# Shaping a minibinder for a Corynebacterium DUF6968 protein

The target is a DUF6968 family protein from Corynebacterium. Its binding site spans a helix, neighboring strands and the surrounding loops, with both polar and nonpolar side chains.

Target sequence: MQGRSRMVEGRVRCCRLRHLPNMHRVMQVIRTLECKGEAAVTISMSPPVQDGSEWVCNWKIDGLDVPADSLRCVGSDPMEAMIFALATIGSTIKASPDAKHLTFLHHPALRMLELDNSDSSRLKVCGEFPTATS

Starting minibinder, 64 residues: NRIIDRNLLQVLFLQIVAGGGSSKEEVYSEIKKINPEIAEKIKTDPELRELAEEYYKKFLKPRQ

A model of the two together, with the target as the first chain:
């Protein structure tokens, strides 16, 4: 059985959502994390937008105590802005007291990047992605 | 580098606040322990200082 490809992966894509983007709006990248089996945290990130010689990537975390309005990362190019945004998101979540109760796809490993700022002269981007499977 | 400094300030700020930091003095003290260079730049670089003040107002609660 070979159907046409499906792009929908689990979350609601209904056009009736209270702020569902229309076709000419900027698409968002979304991830949901669970707490006690229910969706509790929503991460969203917009594609990078140029601002002069810099690139800006807006992002938001809903469902944690950290306020999320008007958050952005900057980069020298669009890729760098996205890398910093993804890593800053992960670092913020990991620092939250609630992080130990969150799951991604119902597993405790969240599969997120983070910034390692233990070296005062350099930022590193890292992440741990468990490879143990059945 | 100005981009690196701005991103580093943001992540340090967010990590400290998410971890329970609740006052300007506490947040600055934690930044200084982790990255003394950024802490110095908050005091000496007007652009970075202005950004830090914006973050203090936006993300810190009124009480200490």

Nothing here was measured at the bench: the structures and all effects on binding are a model's predictions. Each mutant is made from the incumbent, the best design so far, and compared with it. Swaps always refer to binder residues.

## 1. N7->I

In the binder's first helix, N7 hydrogen-bonds to the backbone of target V74 and rests on target F84. What does N7->I do?

The swap is computed to be neutral, and the starting design remains the incumbent. Isoleucine loses the hydrogen bond but lies against target C73 and F84, so nonpolar contact may roughly repay the loss.

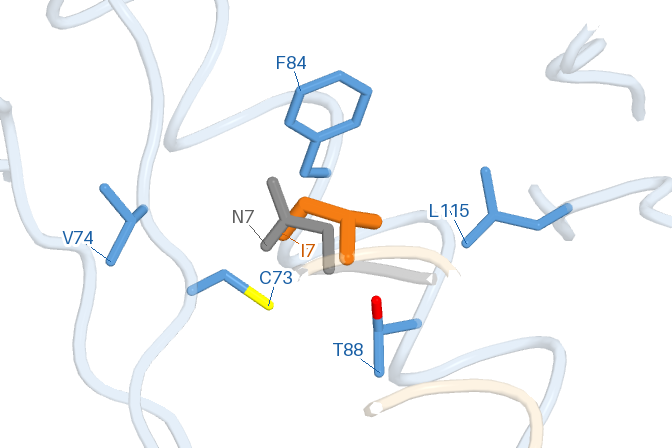
N7->I, with the old side chain in gray, the new one in orange, and target C73, V74 and F84 among the residues in blue. The close-ups each come from a single predicted structure, whose polar contacts are dashed; some don't hold up in repeat predictions, and the text doesn't count them.

## 2. L12->I and L14->A

Binder L12 only grazes target N117, while binder L14 leans on target W59. How do L12->I and L14->A fare together?

Predicted stability is about the same, and neither swap is kept. I12 still grazes N117, and A14 just reaches target T92 and A95. Binder R6 loses its salt bridge to target E54 and sits near the like charge of target R72. The leucine's contact with W59 appears dispensable.

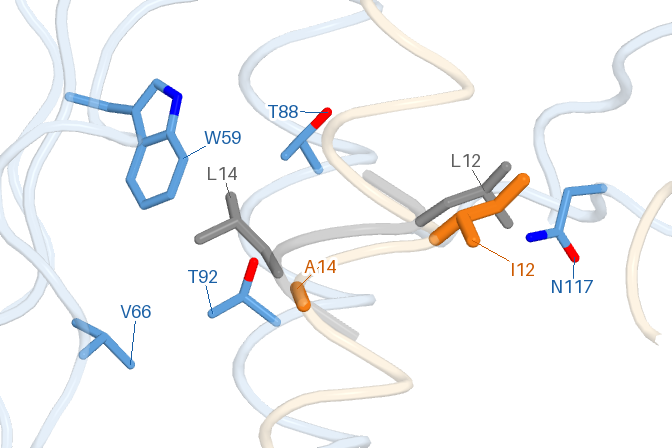
L14->A and L12->I beside target W59, T92 and N117.

## 3. A18->I and F59->L

Binder A18 touches target A95, and binder F59, in the fourth helix, covers target P67 and L71. What follows from A18->I with F59->L?

The pair makes little computed difference, so the incumbent stays. I18 reaches target V66, T92, A95 and S96, while L59 meets target P67 and A68 but leaves L71. A gain at one position may cancel a loss at the other.

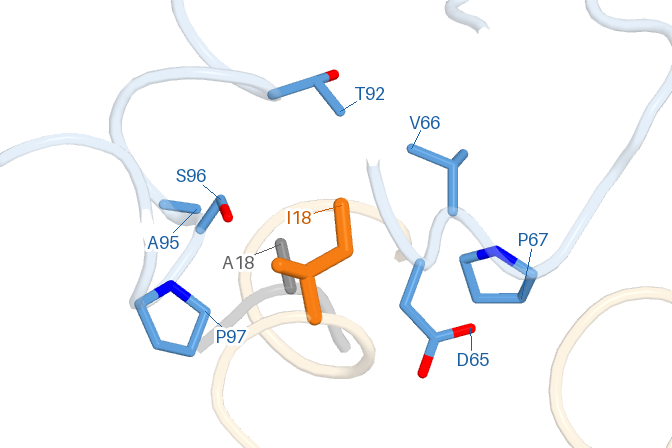
A18->I among target V66, T92, A95 and S96.

## 4. G19->Q and E37->N

Binder G19 brushes target A95, and binder E37, in the third helix, brushes target S120. Do G19->Q and E37->N change the picture?

No appreciable change is predicted, and both are set aside. Each new residue keeps the same faint contact, suggesting that neither amide finds a useful partner at the rim of the interface.

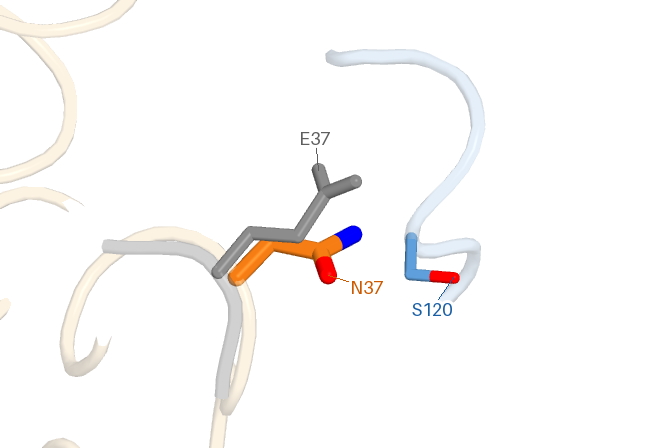
E37->N near target S120.

## 5. V11->F

Midway along the first helix, binder V11 sits against target T88 and L115. What is the effect of V11->F?

It is predicted to stabilize the complex, and this mutant becomes the incumbent. F11 contacts target S91, L115 and N117. Binder N35 gains a hydrogen bond to N117, while binder I3 loses touch with target S76. The aromatic ring probably fills space that valine leaves open, and as the only swap it earns the credit.

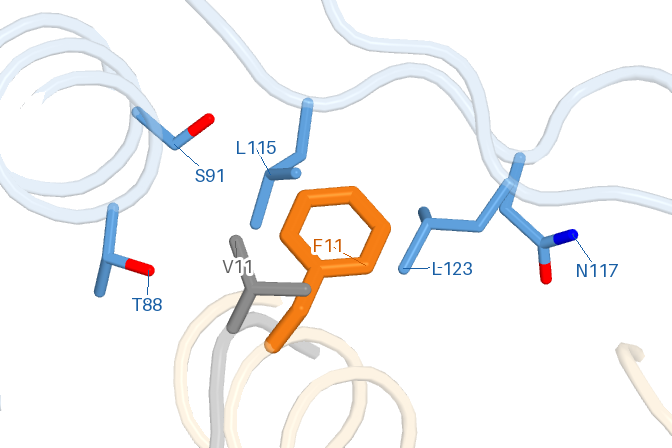
V11->F with target T88, S91, L115 and N117.

## 6. Q15->T and A18->V

In the incumbent, binder Q15 skims target S91 and binder A18 rests on target P67. What happens with Q15->T and A18->V?

The combination is computed to be favorable, and both swaps carry forward. T15 settles against target S91 and A95, and V18 against target V66, T92 and S96. Binder Q10 trades its hydrogen bond to the backbone of target R72 for contact with target C73 and T88, while binder N35 loses a backbone hydrogen bond to target S120. Short, branched side chains seem to fit closely against the target helix, though their separate contributions are unknown.

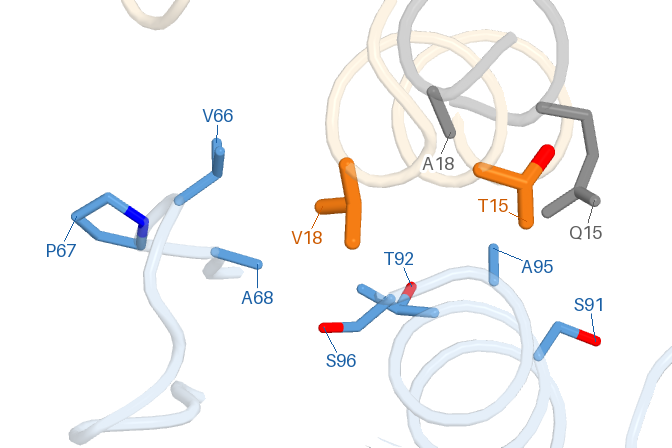
A18->V and Q15->T facing target V66, S91, T92, A95 and S96.

## 7. T15->A and Y28->E

Binder T15 contacts target S91 and A95, whereas binder Y28, in the second helix, has no consistent target partner. Where do T15->A and Y28->E lead?

They are predicted to destabilize the complex greatly and are dropped. A15 retains only a light touch on A95. The lost packing may matter, but replacing an aromatic residue with a charged one could also disturb the binder's own fold.

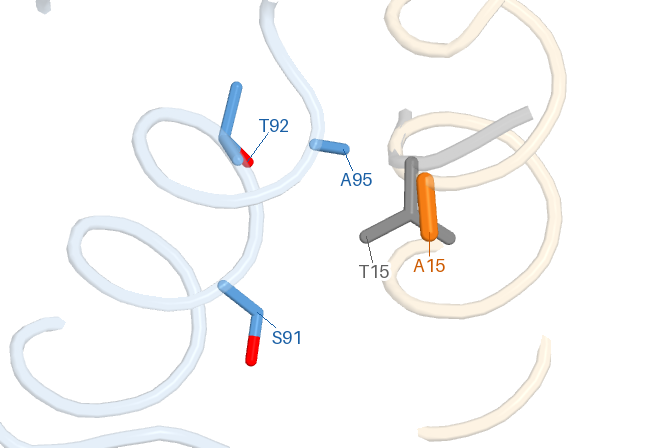
T15->A opposite target S91, T92 and A95.

## 8. N35->Y

From a binder loop, N35 hydrogen-bonds to target N117. How does N35->Y compare?

This swap is computed to be strongly unfavorable, so N35 stays. Tyrosine lies against N117 without the hydrogen bond. Binder L8 also loses contact with N117, and binder K58 loses its hydrogen bond to the backbone of target S70. A small amide likely suits this polar spot, where a bulky ring may displace its neighbors.

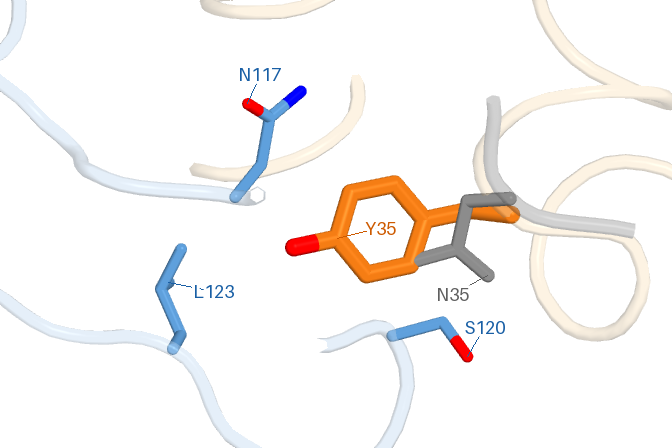
N35->Y beside target N117, S120 and L123.

## 9. N7->E and L8->P

Binder N7 bonds to the backbone of target V74 and touches target F84, while binder L8 meets target N117 and L123. What comes of N7->E with L8->P?

The computed result is highly unfavorable, and the incumbent stands. The mutant cannot be placed reliably on the target, so its contacts are unknown. Proline tends to break helices, and glutamate cannot donate a hydrogen bond as asparagine does; either could be responsible.

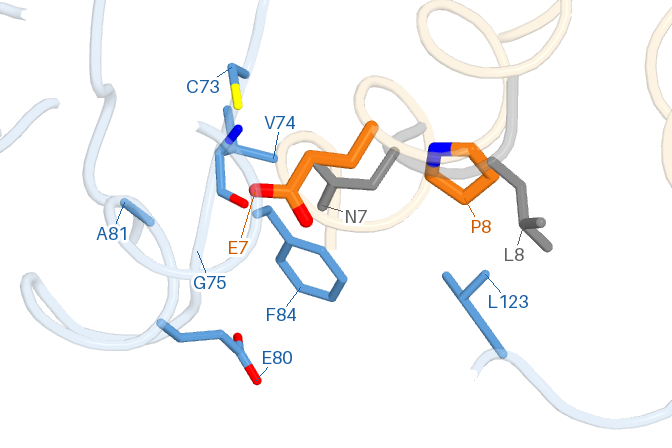
N7->E and L8->P laid onto the incumbent's pose, near target V74, F84 and L123.

## 10. Q10->L and V18->M

Binder Q10 lies against target C73 and T88, and binder V18 against target V66, T92 and S96. What do Q10->L and V18->M bring?

Together they are predicted to stabilize the complex, giving a new incumbent. L10 lightly touches target W59, L71, R72 and C73, and M18 extends across target D65, T92, A95 and S96. Binder F59 gains contact with target P67 and L71, although binder K58 loses a salt bridge to target D69. Flexible methionine may suit the space between the target's loop and helix, but L10 could contribute too.

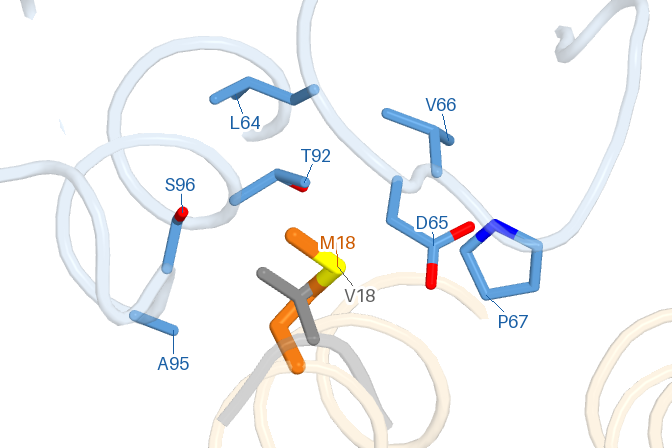
V18->M amid target D65, V66, T92, A95 and S96.

## 11. L14->V

Binder L14 now presses on target W59 and L71. How does the complex respond to L14->V?

The swap is computed to be favorable and joins the incumbent. V14 contacts target T92 instead, and binder M18 gains contact with target V66. A compact branch may let the helix seat better. Alanine's neutral showing in mutant 2 could mean it is too small to do the same, though it came with another swap and different neighbors.

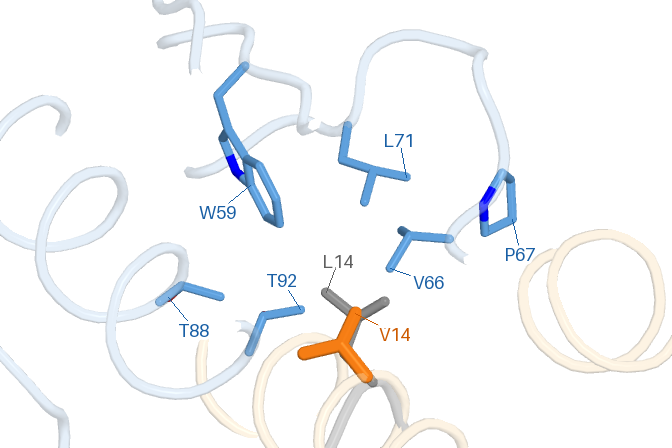
L14->V with target W59, V66, L71 and T92.

## 12. V14->L and P62->A

Binder V14 rests on target T92, and P62, in the binder's tail, makes no lasting target contact. What results from V14->L plus P62->A?

A large destabilization is predicted, and the mutant is discarded. L14 still meets T92 and A62 reaches target P67, but binder M18 loses target A95 and S96, and binder L8 loses target N117. This agrees with a preference for valine at position 14, although removing the proline may add to the cost.

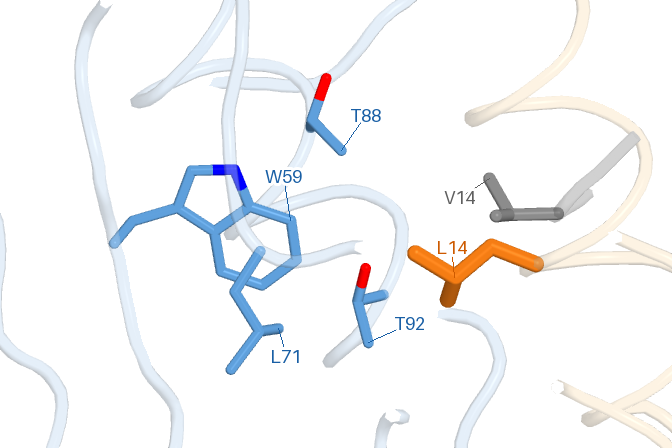
V14->L near target W59, L71, T88 and T92.

## 13. L12->R

Binder L12 has no persistent contact with the target in the incumbent. What does L12->R do?

It is computed to be unfavorable, so leucine remains. R12 touches and hydrogen-bonds to target N117, and binder N7 adds contact with target V74. These gains do not explain the result. Perhaps leucine supports the binder's fold in a way that charged arginine cannot.

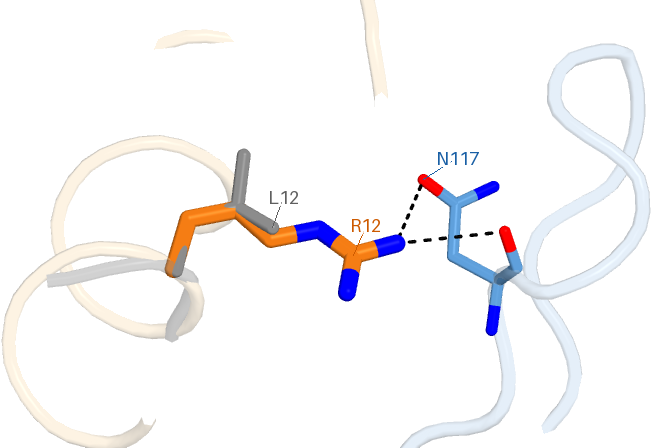
L12->R next to target N117.

## 14. I34->Y and F59->Y

Binder I34, in the second helix, grazes target N117 and S120, while binder F59 lies over target P67 and L71. How do I34->Y and F59->Y turn out?

The pair is predicted to destabilize the complex severely, and neither is retained. Y34 only skims N117, and Y59 keeps L71 but loses P67. A hydroxyl may be unwelcome on that nonpolar patch, or the larger residue at 34 may strain the binder.

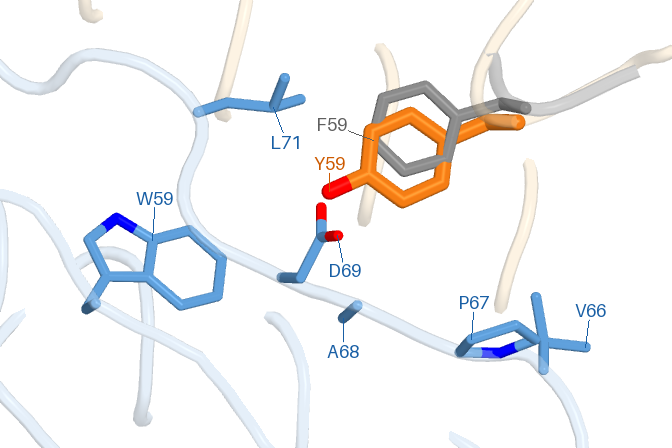
Binder F59->Y beside target P67, A68, D69 and L71.

## 15. N35->L and K58->E

Binder N35 hydrogen-bonds to target N117, and binder K58 brushes target P67, D69, S70 and L71. What is the verdict on N35->L with K58->E?

The mutant is computed to be very unfavorable, leaving the incumbent in place. No dependable bound arrangement emerges. Leucine's side chain cannot form the hydrogen bond, and glutamate may be repelled by D69, so both swaps are plausible causes.

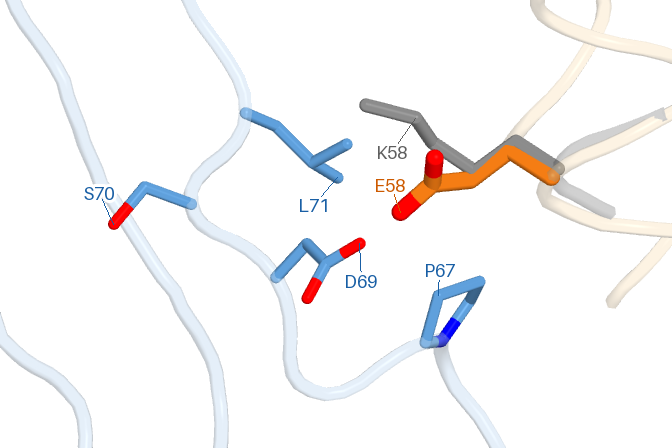
K58->E overlaid on the incumbent's pose, with target P67, D69, S70 and L71.

## 16. F11->L and F59->P

Binder F11 contacts target S91 and L115, and binder F59 contacts target P67 and L71. What happens under F11->L and F59->P?

Predicted stability falls sharply, and both phenylalanines stay. L11 holds only L115, P59 scarcely reaches P67, and binder N35 loses its hydrogen bond to target N117. Both smaller side chains cover less of the target, and proline may also distort the fourth helix.

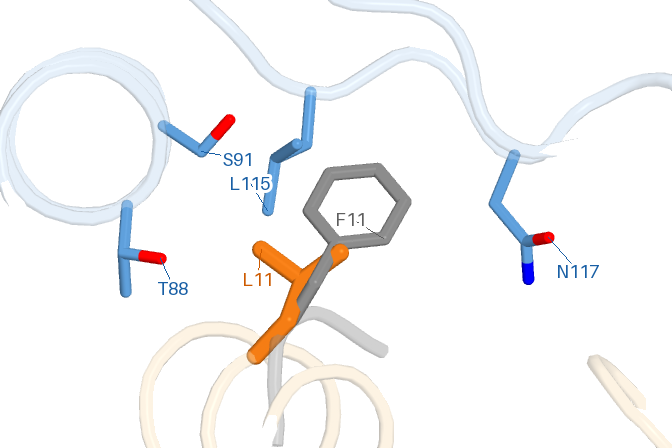
F11->L among target T88, S91, L115 and N117.

## 17. M18->I and R63->K

Binder M18 spans target L64, V66, A95 and S96, while R63 in the binder's tail has no regular partner on the target. How do M18->I and R63->K fare?

They are computed to be markedly unfavorable and are not adopted. The binder's placement becomes uncertain. Isoleucine was tolerated in mutant 3, where it replaced alanine, but it may lack the reach that methionine now supplies. An effect of K63 cannot be excluded.

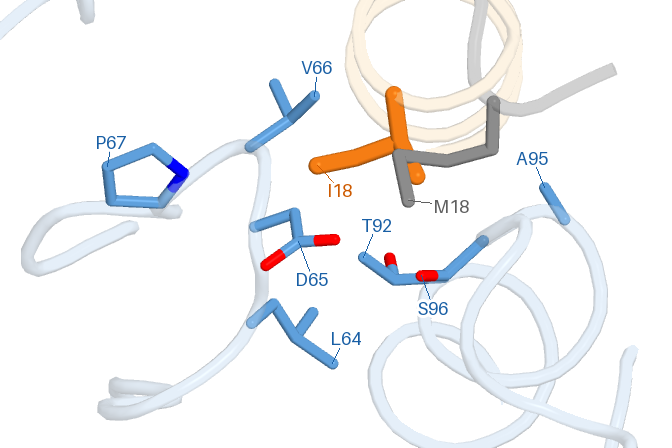
M18->I superimposed on the incumbent's pose, near target L64, V66, A95 and S96.

## 18. R6->S and G19->I

Binder R6 forms a salt bridge with target E54, and binder G19 just touches target A95. What follows from R6->S and G19->I?

These swaps are predicted to destabilize the complex substantially, so the incumbent holds. The mutant has no trustworthy modelled position. Serine cannot make the salt bridge, and isoleucine may crowd the end of the first helix, but the two effects cannot be separated.

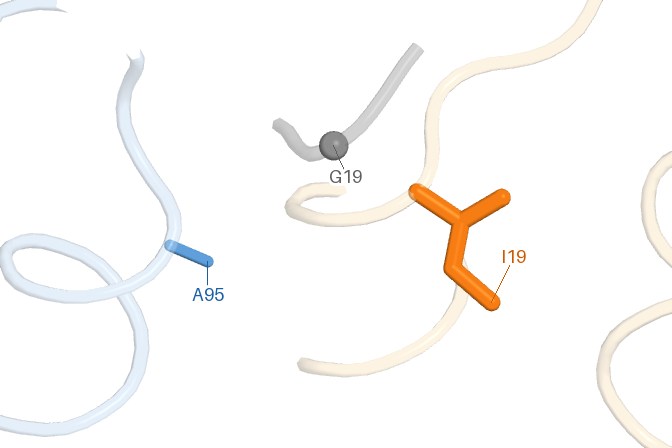
G19->I laid onto the incumbent's pose, beside target A95.

## The resulting design

The best design overall is mutant 11, which carries Q10->L, V11->F, L14->V, Q15->T and A18->M relative to the start. It is computed to be far more favorable than the starting design, and its interface is predicted with confidence.

Final sequence: NRIIDRNLLLFLFVTIVMGGGSSKEEVYSEIKKINPEIAEKIKTDPELRELAEEYYKKFLKPRQ

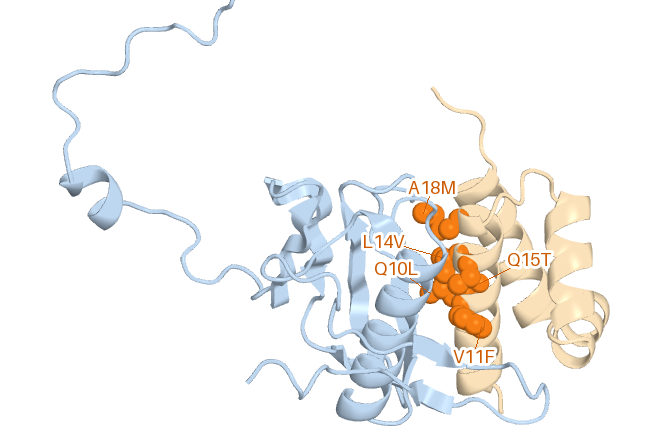
The whole final complex, with the target in pale blue, the binder in pale orange, and side chains that differ from the start as orange spheres.

## What this target wants

The predictions favor a first helix that fits closely along the target. It offers an aromatic ring at position 11 against target S91 and L115, and a compact valine at 14 against target T92; single swaps support both. Paired swaps point to threonine at 15 against target S91 and A95, a long, flexible methionine at 18 between target V66 and A95, and leucine at 10.

Around these, the favored design keeps polar links from binder R6 to target E54, binder N7 to the backbone of target V74, and binder N35 to target N117, although isoleucine is tolerated at 7 in the starting design. Nonpolar contact comes from binder I3 near target V74, binder L8 on target L123, and binder F59 on target P67 and L71.

The predictions disfavor tyrosine at 35 and arginine at 12, even though that arginine adds a hydrogen bond. Less certainly, because the swaps came in pairs, they argue against prolines in the contacting helices, acidic residues at 7 or 58, tyrosine at 59, and shortening the side chains at 6, 15 or 18.